# Minibinder variants against a UBC core domain-containing protein from Fusobacterium sp. oral taxon 370

Target sequence: MMANNDIGYIIQGVYKYSLDYHGYIAQGEKNIKLTVQKNFPSSIPKFYVYNYPEYIEHIYQDGNVCLATIGEMIYFLNENPSFIVFIKKFVNAFIYTLDWFEKYNILIHLVIENMAMKGYLIII

Starting binder: MKKKKYRVNIKIDFEGDDDNEEYVEFVFEADDEDKLIEQLRFFEKELQKDDGAKVKVDVEIEDE

A model of the two together, with the target as the first chain:
Amino acid sequence: MMANNDIGYIIQGVYKYSLDYHGYIAQGEKNIKLTVQKNFPSSIPKFYVYNYPEYIEHIYQDGNVCLATIGEMIYFLNENPSFIVFIKKFVNAFIYTLDWFEKYNILIHLVIENMAMKGYLIII
Amino acid sequence: MKKKKYRVNIKIDFEGDDDNEEYVEFVFEADDEDKLIEQLRFFEKELQKDDGAKVKVDVEIEDE
């Protein structure tokens, strides 16, 4: 019996997070959907957020999040074929910026350098 | 006839360079045991690829 004929695996529910960026902690939860095709890491997971401010630019009307360009994500997954690293690099970075924007109305840009996960906060 | 619901928590603890712990937690429900088993097998495979994080999976059965 086939479990999913459309896109592989779907996780739809609550995403609870506690993310620390140089001592600045973002904590909260979001209603999300994450879809992962069976040929991961040859395909890019899709991420959706449903409880977000209407004026945020990187979320499409259906909740789909523009985490990065397709080329950037493909390049990254070719070097780091790990679901956990994908979450850390793309999903958590976006969730942090969304949480920050909700609290302070300031859009920030997080840069995570190489696999050592060095990063710095850019407040614009 | 009873319908079984499964409440699933998948917690990922990331290793960091400071004293603060980072984590995320997926919380969802499933009502199809076969589909849930397939999802858990995927997570088990993918999570074993990365030794830089600790993962805990909790599944609870809720009777209706």

All structures and binding outcomes described here were predicted by computation, and none was measured.

## Strand 2 and helix 1

Modelling placed Y23H/F26N far below the starting design, which remained the baseline. The mutant had no reliable docked position. In the binder's second strand, Y23 had paired through its backbone with target S18, while F26 lay against target I11, Y15, I32 and L34. A small polar asparagine suits that hydrophobic patch poorly, although the two swaps were not separated.

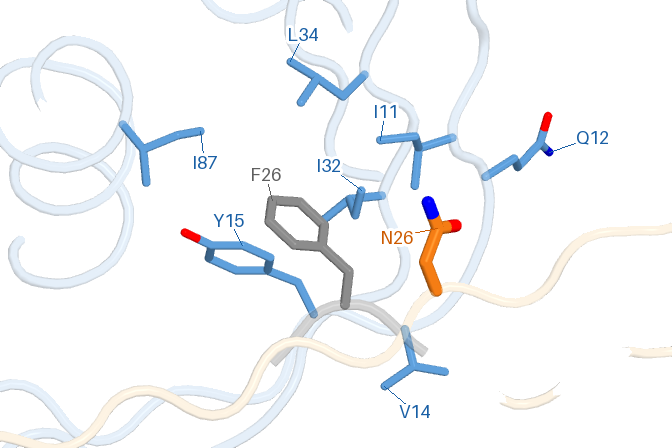
F26N overlaid on the earlier pose near target I11, Y15, I32 and L34, with the old side chain gray, the new one orange and target residues blue. In every panel, a dashed line is a polar contact in that particular model; the text counts only contacts that most of the models share.

For N20D/E46D, the prediction was a gain of affinity, and both swaps entered the baseline. In helix 1, E46 had rested on target F40 and F83. The shorter D46 hydrogen-bonded to target Y9, touched Y9 and F40, and made a backbone hydrogen bond with F83. Binder position 20, in strand 2, lost its hydrogen bond to target D20. The contacts suggest that the helix swap helped, but it was not tested alone.

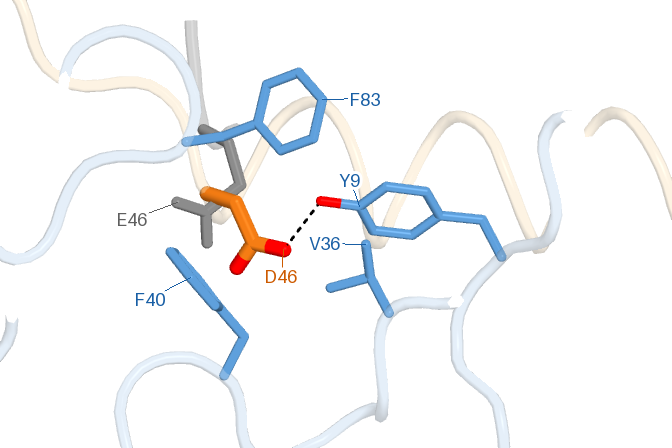
E46D beside target Y9, V36, F40 and F83.

Predicted binding dropped sharply with F14W/Q39E, and the pair was discarded. No dependable complex emerged. F14, in strand 1, had leaned on target I84 and K88, and helix residue Q39 on target Y9. Tryptophan may have been too bulky, or the added charge unwelcome beside the tyrosine ring.

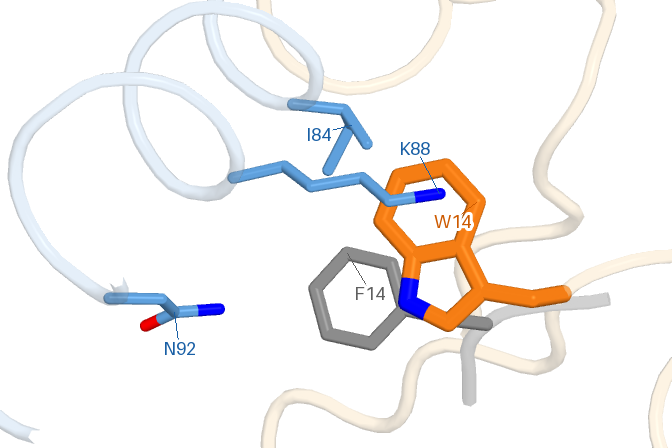
F14W superimposed on the earlier pose, with target I84, K88 and N92.

E21R/A53Y was a probable wash in the model, leaving the baseline unchanged. E21 of strand 2 had only grazed target S18, whereas R21 formed a backbone hydrogen bond to it, a salt bridge with target D20 and a contact with target I25. Y53, in strand 3, packed against target I84 more fully than alanine had. Binder E22 meanwhile lost its hold on target L19 and the D20 backbone, possibly offsetting these additions.

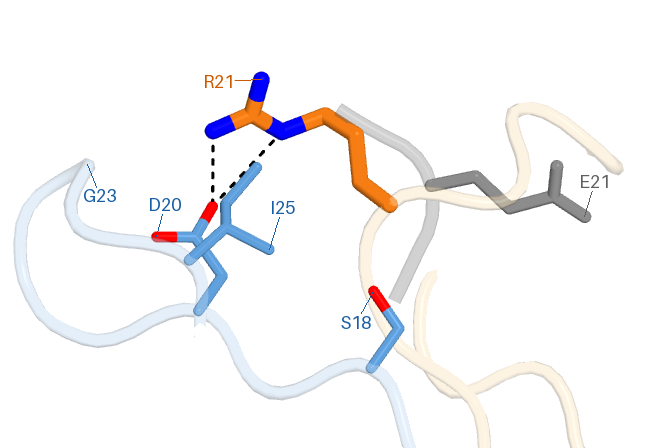
E21R with target S18, D20, G23 and I25.

V24L/F26L appeared severely detrimental to predicted binding and was not kept. The model could not place the mutant with confidence. V24 had fitted against target Y15 and Y17, and F26 against the hydrophobic patch, which now included target F83. Both swaps preserved hydrophobicity, so shape probably mattered, whether valine's strand-favoring branch or phenylalanine's broad ring.

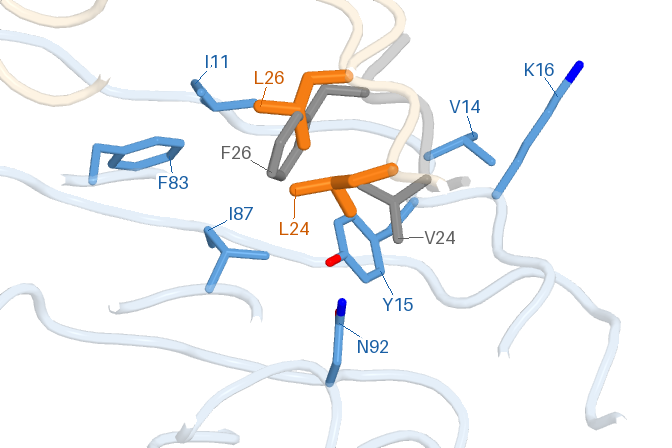
V24L/F26L overlaid on the earlier pose, near target I11, Y15, F83 and I87.

The calculations ranked E21L/D46G well beneath the baseline, which stood. Its docking was uncertain. Binder E21 had little contact to lose, but D46 had engaged target Y9, F40 and F83. Glycine removes that side chain and tends to destabilize helices, making it the likelier cause.

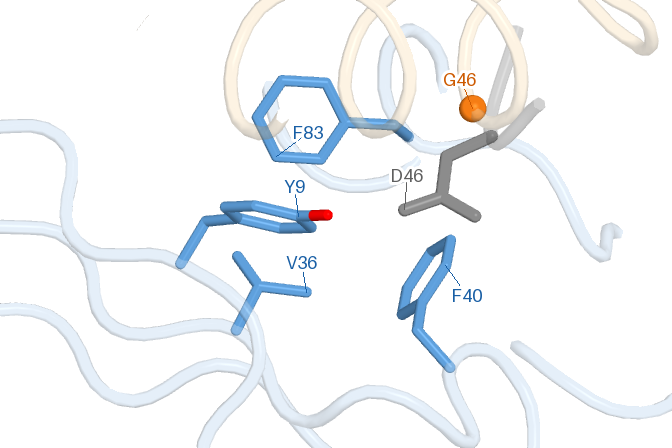
D46G with target Y9, V36, F40 and F83.

For F14I/D46A, a large loss of affinity was predicted, and the mutant was set aside. Again no convincing complex was found. Isoleucine replaced the binder ring that had met target I84 and K88. Alanine suits a helix but cannot reproduce the D46 side chain's hydrogen bond to target Y9. Two failed mutants thus pointed toward D46, though each carried a second swap.

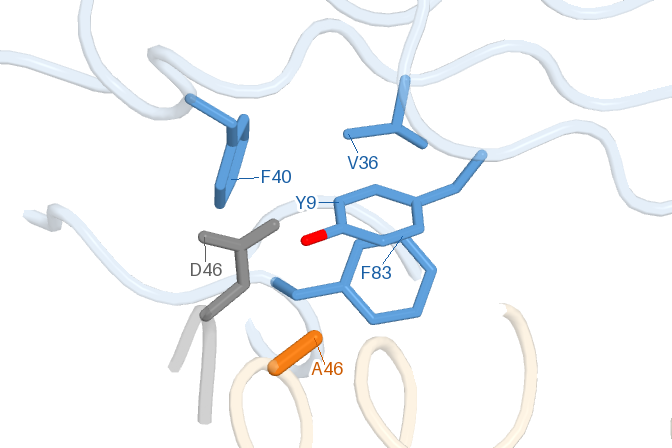
D46A with target Y9, V36, F40 and F83.

## The binder's sheet and its surroundings

Predicted binding rose with E22D/Y23I, which became the baseline. In strand 2, D22 kept the contact with target L19 and the hydrogen bond to the target D20 backbone, but no longer packed against that acidic residue. I23 retained backbone pairing with target S18 while losing tyrosine's side-chain contact, and binder F14 reached target I87. Isoleucine's preference for strands may have steadied the pairing, though the contacts alone did not explain the gain.

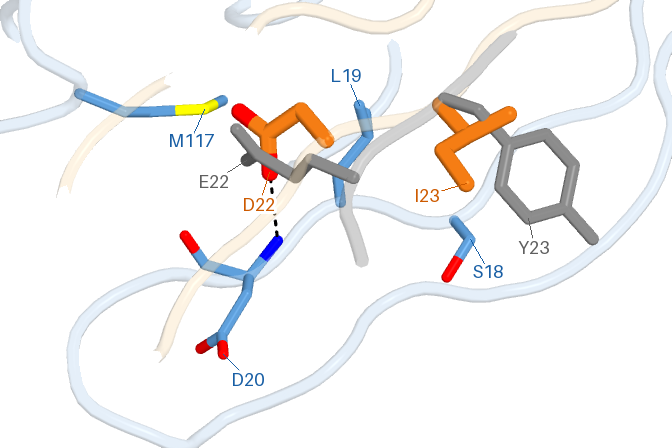
E22D/Y23I alongside target S18, L19, D20 and M117.

F26Q/Q48F was modelled as a major impairment and was rejected. Its position on the target could not be resolved. Binder F26 had covered target I11, Y15 and I32, and loop residue Q48 had lain against target P81 and S82. The Q48F contribution was unknown, but asparagine, leucine and glutamine at position 26 had all accompanied large losses, consistent with a need for the aromatic ring.

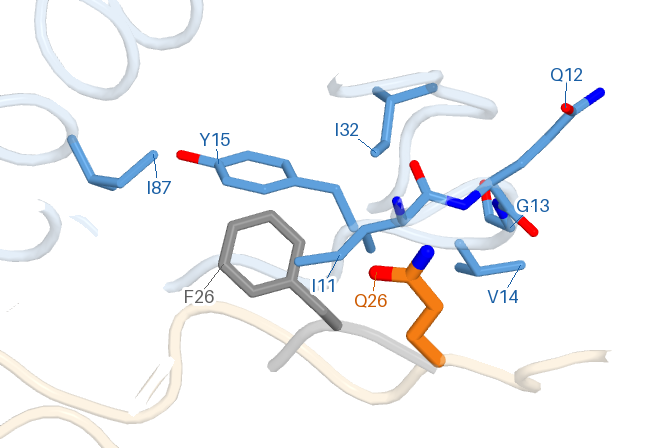
F26Q placed on the earlier pose, near target I11, Y15, I32 and I87.

I10V/K45A appeared detrimental to computed binding, so the baseline was retained. Binder I10, in strand 1, had scarcely reached target I11, while helix residue K45 had hydrogen-bonded to the backbone of target K38 and F40. Neither replacement held a stable contact, and binder V27 lost its pairing with target V14. Removing the lysine's amine or loosening the binder's own packing could each have contributed.

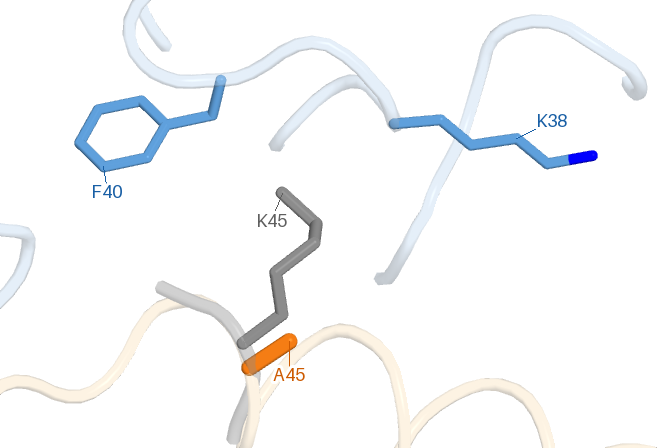
K45A with target K38 and F40.

Modelling put I12L/E25R far behind the baseline, and neither swap was adopted. No trustworthy binding mode was obtained. I12 of strand 1 had touched target I84, and E25 of strand 2 had paired with the backbone of target K16. Arginine might be repelled by that lysine, while leucine changes the shape presented to I84.

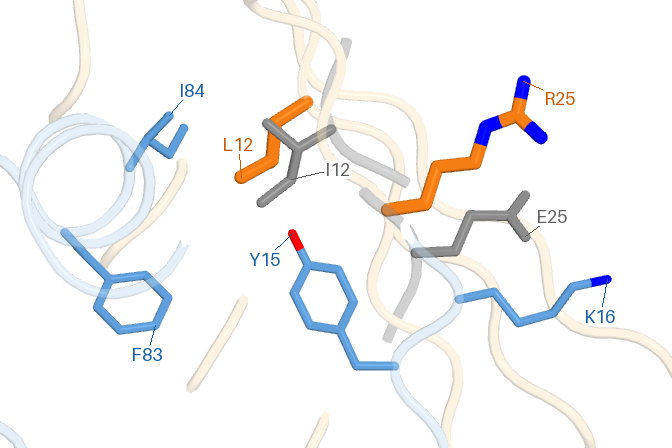
I12L/E25R with target Y15, K16, F83 and I84.

For F14I/E21R, the computed result was a gain of affinity, and both swaps were carried forward. I14 kept target I84 but gave up I87 and K88, while R21 paired with the backbone of target D20. Nearby, binder D17 gained backbone pairing with target M115, D18 a salt bridge with target K118, and binder D20 a contact with target Y21. The smaller residue at position 14 may have let this segment settle closer.

Each swap had appeared before without benefit, with a different partner and on an earlier baseline. That I14 was tolerated here strengthened the suspicion that D46A had caused the F14I/D46A loss.

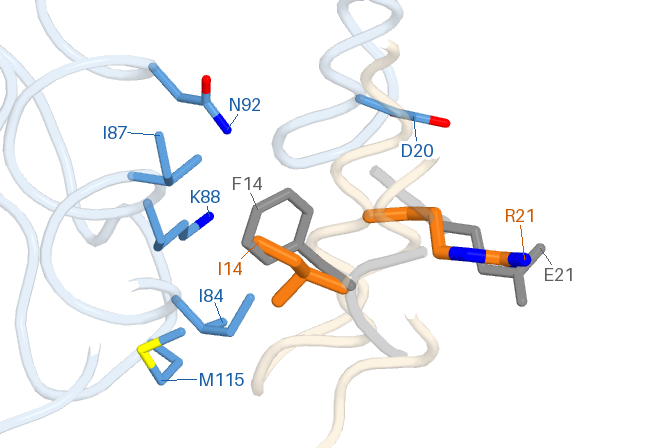
F14I/E21R with target D20, I84, I87, K88 and M115.

## The helix face, loops and strand contacts

Predicted binding fell steeply with F42H/F43Y, and the baseline held. The mutant could not be docked reliably. In helix 1, F42 had packed against target G8, Y9 and K38, and F43 against Y9 and F83. Both replacements added polar atoms, which may be costly to bury among these aromatic residues.

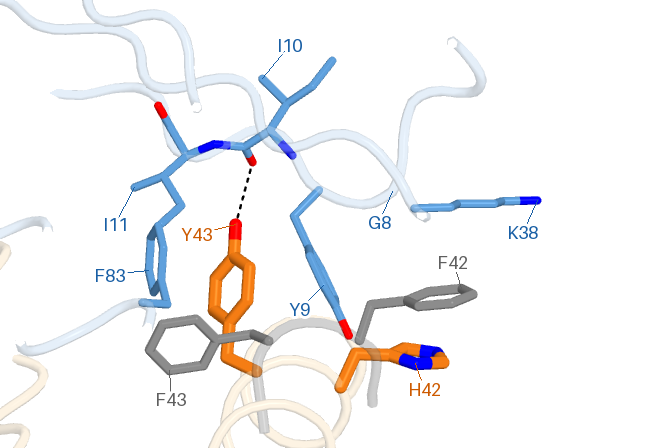
F42H/F43Y near target G8, Y9, K38 and F83.

D18W/D19K was a probable severe impairment in the model and was dropped. Tryptophan removed the salt bridge from binder loop residue D18 to target K118 and found no lasting contact, while K19 only brushed target D20. The binder shifted, losing the pairing of D17 with target M115 and the salt bridge of its own D20 with target K88. This acidic stretch seemed to help position it against the target's lysines.

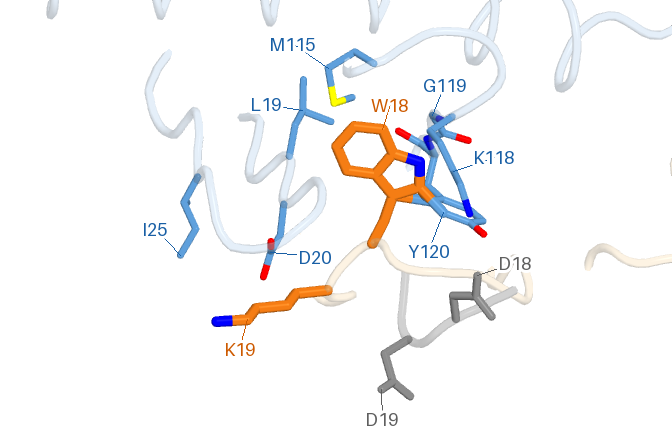
D18W/D19K, with the old binder laid onto the new pose, near target D20, M115 and K118.

K4R/V27T appeared harmful to predicted binding and was not retained. Binder position 4, in a loop, made no consistent target contact with either residue. V27 had paired with target V14 and packed against K16, but T27 did neither, and neighboring F26 lost target I32, L34 and F83. Threonine resembles valine in shape, so its polar hydroxyl may have unsettled this end of the strand.

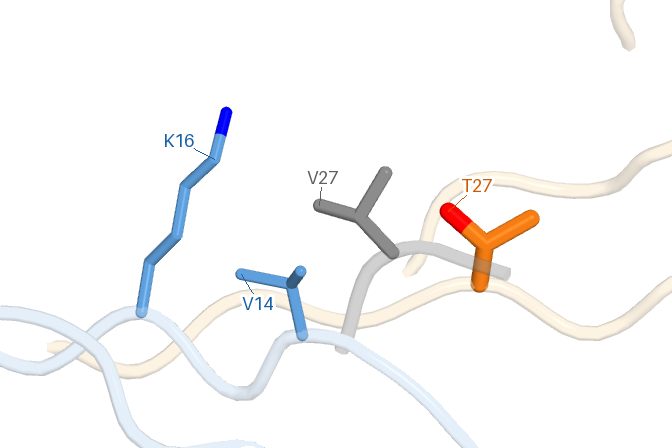
V27T with target V14 and K16.

The calculations placed V24P/F42Y far below the baseline, which was kept. The bound arrangement was undetermined. Binder V24 had sat against target Y15 and Y17, and F42 against G8, Y9 and K38. Proline lacks a backbone NH and distorts strands, so it could have disrupted the pairing on both sides. Tyrosine added a hydroxyl to the helix face.

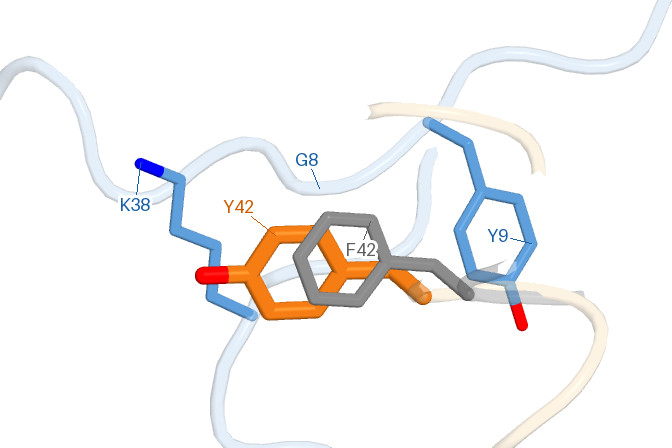
F42Y, from V24P/F42Y, with target G8, Y9 and K38.

For I12V/F42Y, a loss of affinity was predicted, and the baseline stayed. Binder Y42 preserved the contacts with target G8, Y9 and K38, while the shorter V12 hardly reached target I84. The salt bridges to target K88 and K118 disappeared, and binder D20 approached the like-charged target D20. Since Y42 was compatible with docking here, proline probably accounted for the greater damage in the preceding mutant.

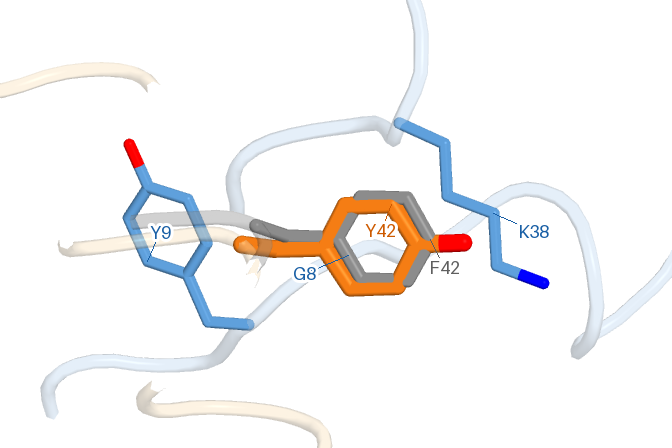
F42Y, from I12V/F42Y, with target G8, Y9 and K38.

Predicted binding stayed level with K4R/D19G, which did not replace the baseline. Binder position 4 still had no persistent contact, and loop residue G19, like D19, only skimmed target D20 and H22. Binder D17 lost its pairing with target M115 at no evident cost. This tolerance suggested that V27T, rather than K4R, had caused their shared loss, and that D18 mattered more than D19.

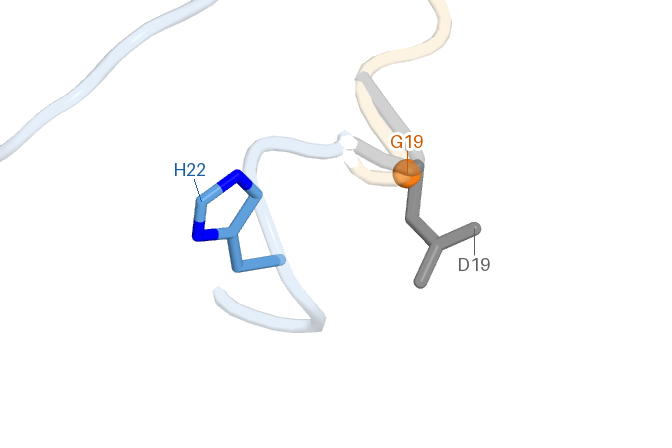
D19G near target H22.

## What the target wants from a binder

The best design combined F14I, N20D, E21R, E22D, Y23I and E46D. It was predicted to bind far better than the start, with a confidently modelled interface.

Final binder: MKKKKYRVNIKIDIEGDDDDRDIVEFVFEADDEDKLIEQLRFFEKDLQKDDGAKVKVDVEIEDE

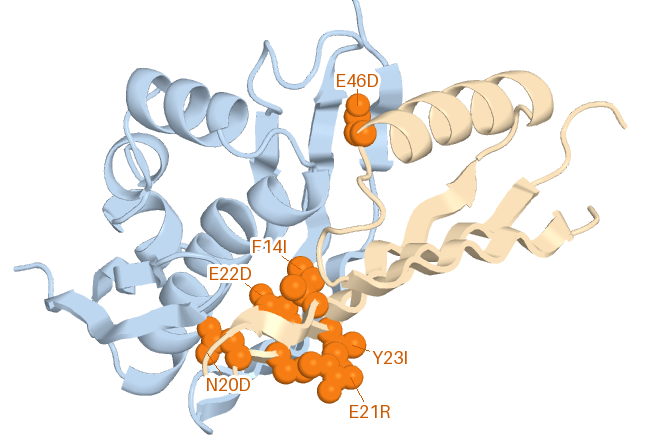
The final complex, with the target pale blue, the binder pale orange and side chains that differ from the start shown as orange spheres.

The predictions favored a binder strand that extends the target's sheet, with R21, I23, E25 and V27 pairing through their backbones with target D20, S18, K16 and V14. Branched hydrophobic residues suited binder positions 23, 24 and 27. Phenylalanine was favored at 26, where it met target I11, Y15, I32, L34, F83 and I87.

On the helix, the preferred arrangement placed F42 and F43 against target Y9, with a short aspartate at 46 to hydrogen-bond to it. Hydrophobic binder residues I12, I14, L47 and A53 gathered around target I84. Acidic side chains suited the target's lysines, with binder D18 meeting K118 and binder D20 and D22 meeting K88. Positions 4 and 19 seemed permissive.

The predictions argued against replacing F26, introducing proline into the paired strand, making V27 or the helix phenylalanines more polar, truncating D46, or removing the charge of D18. Because every mutant carried two swaps, these single-position preferences remain inferences.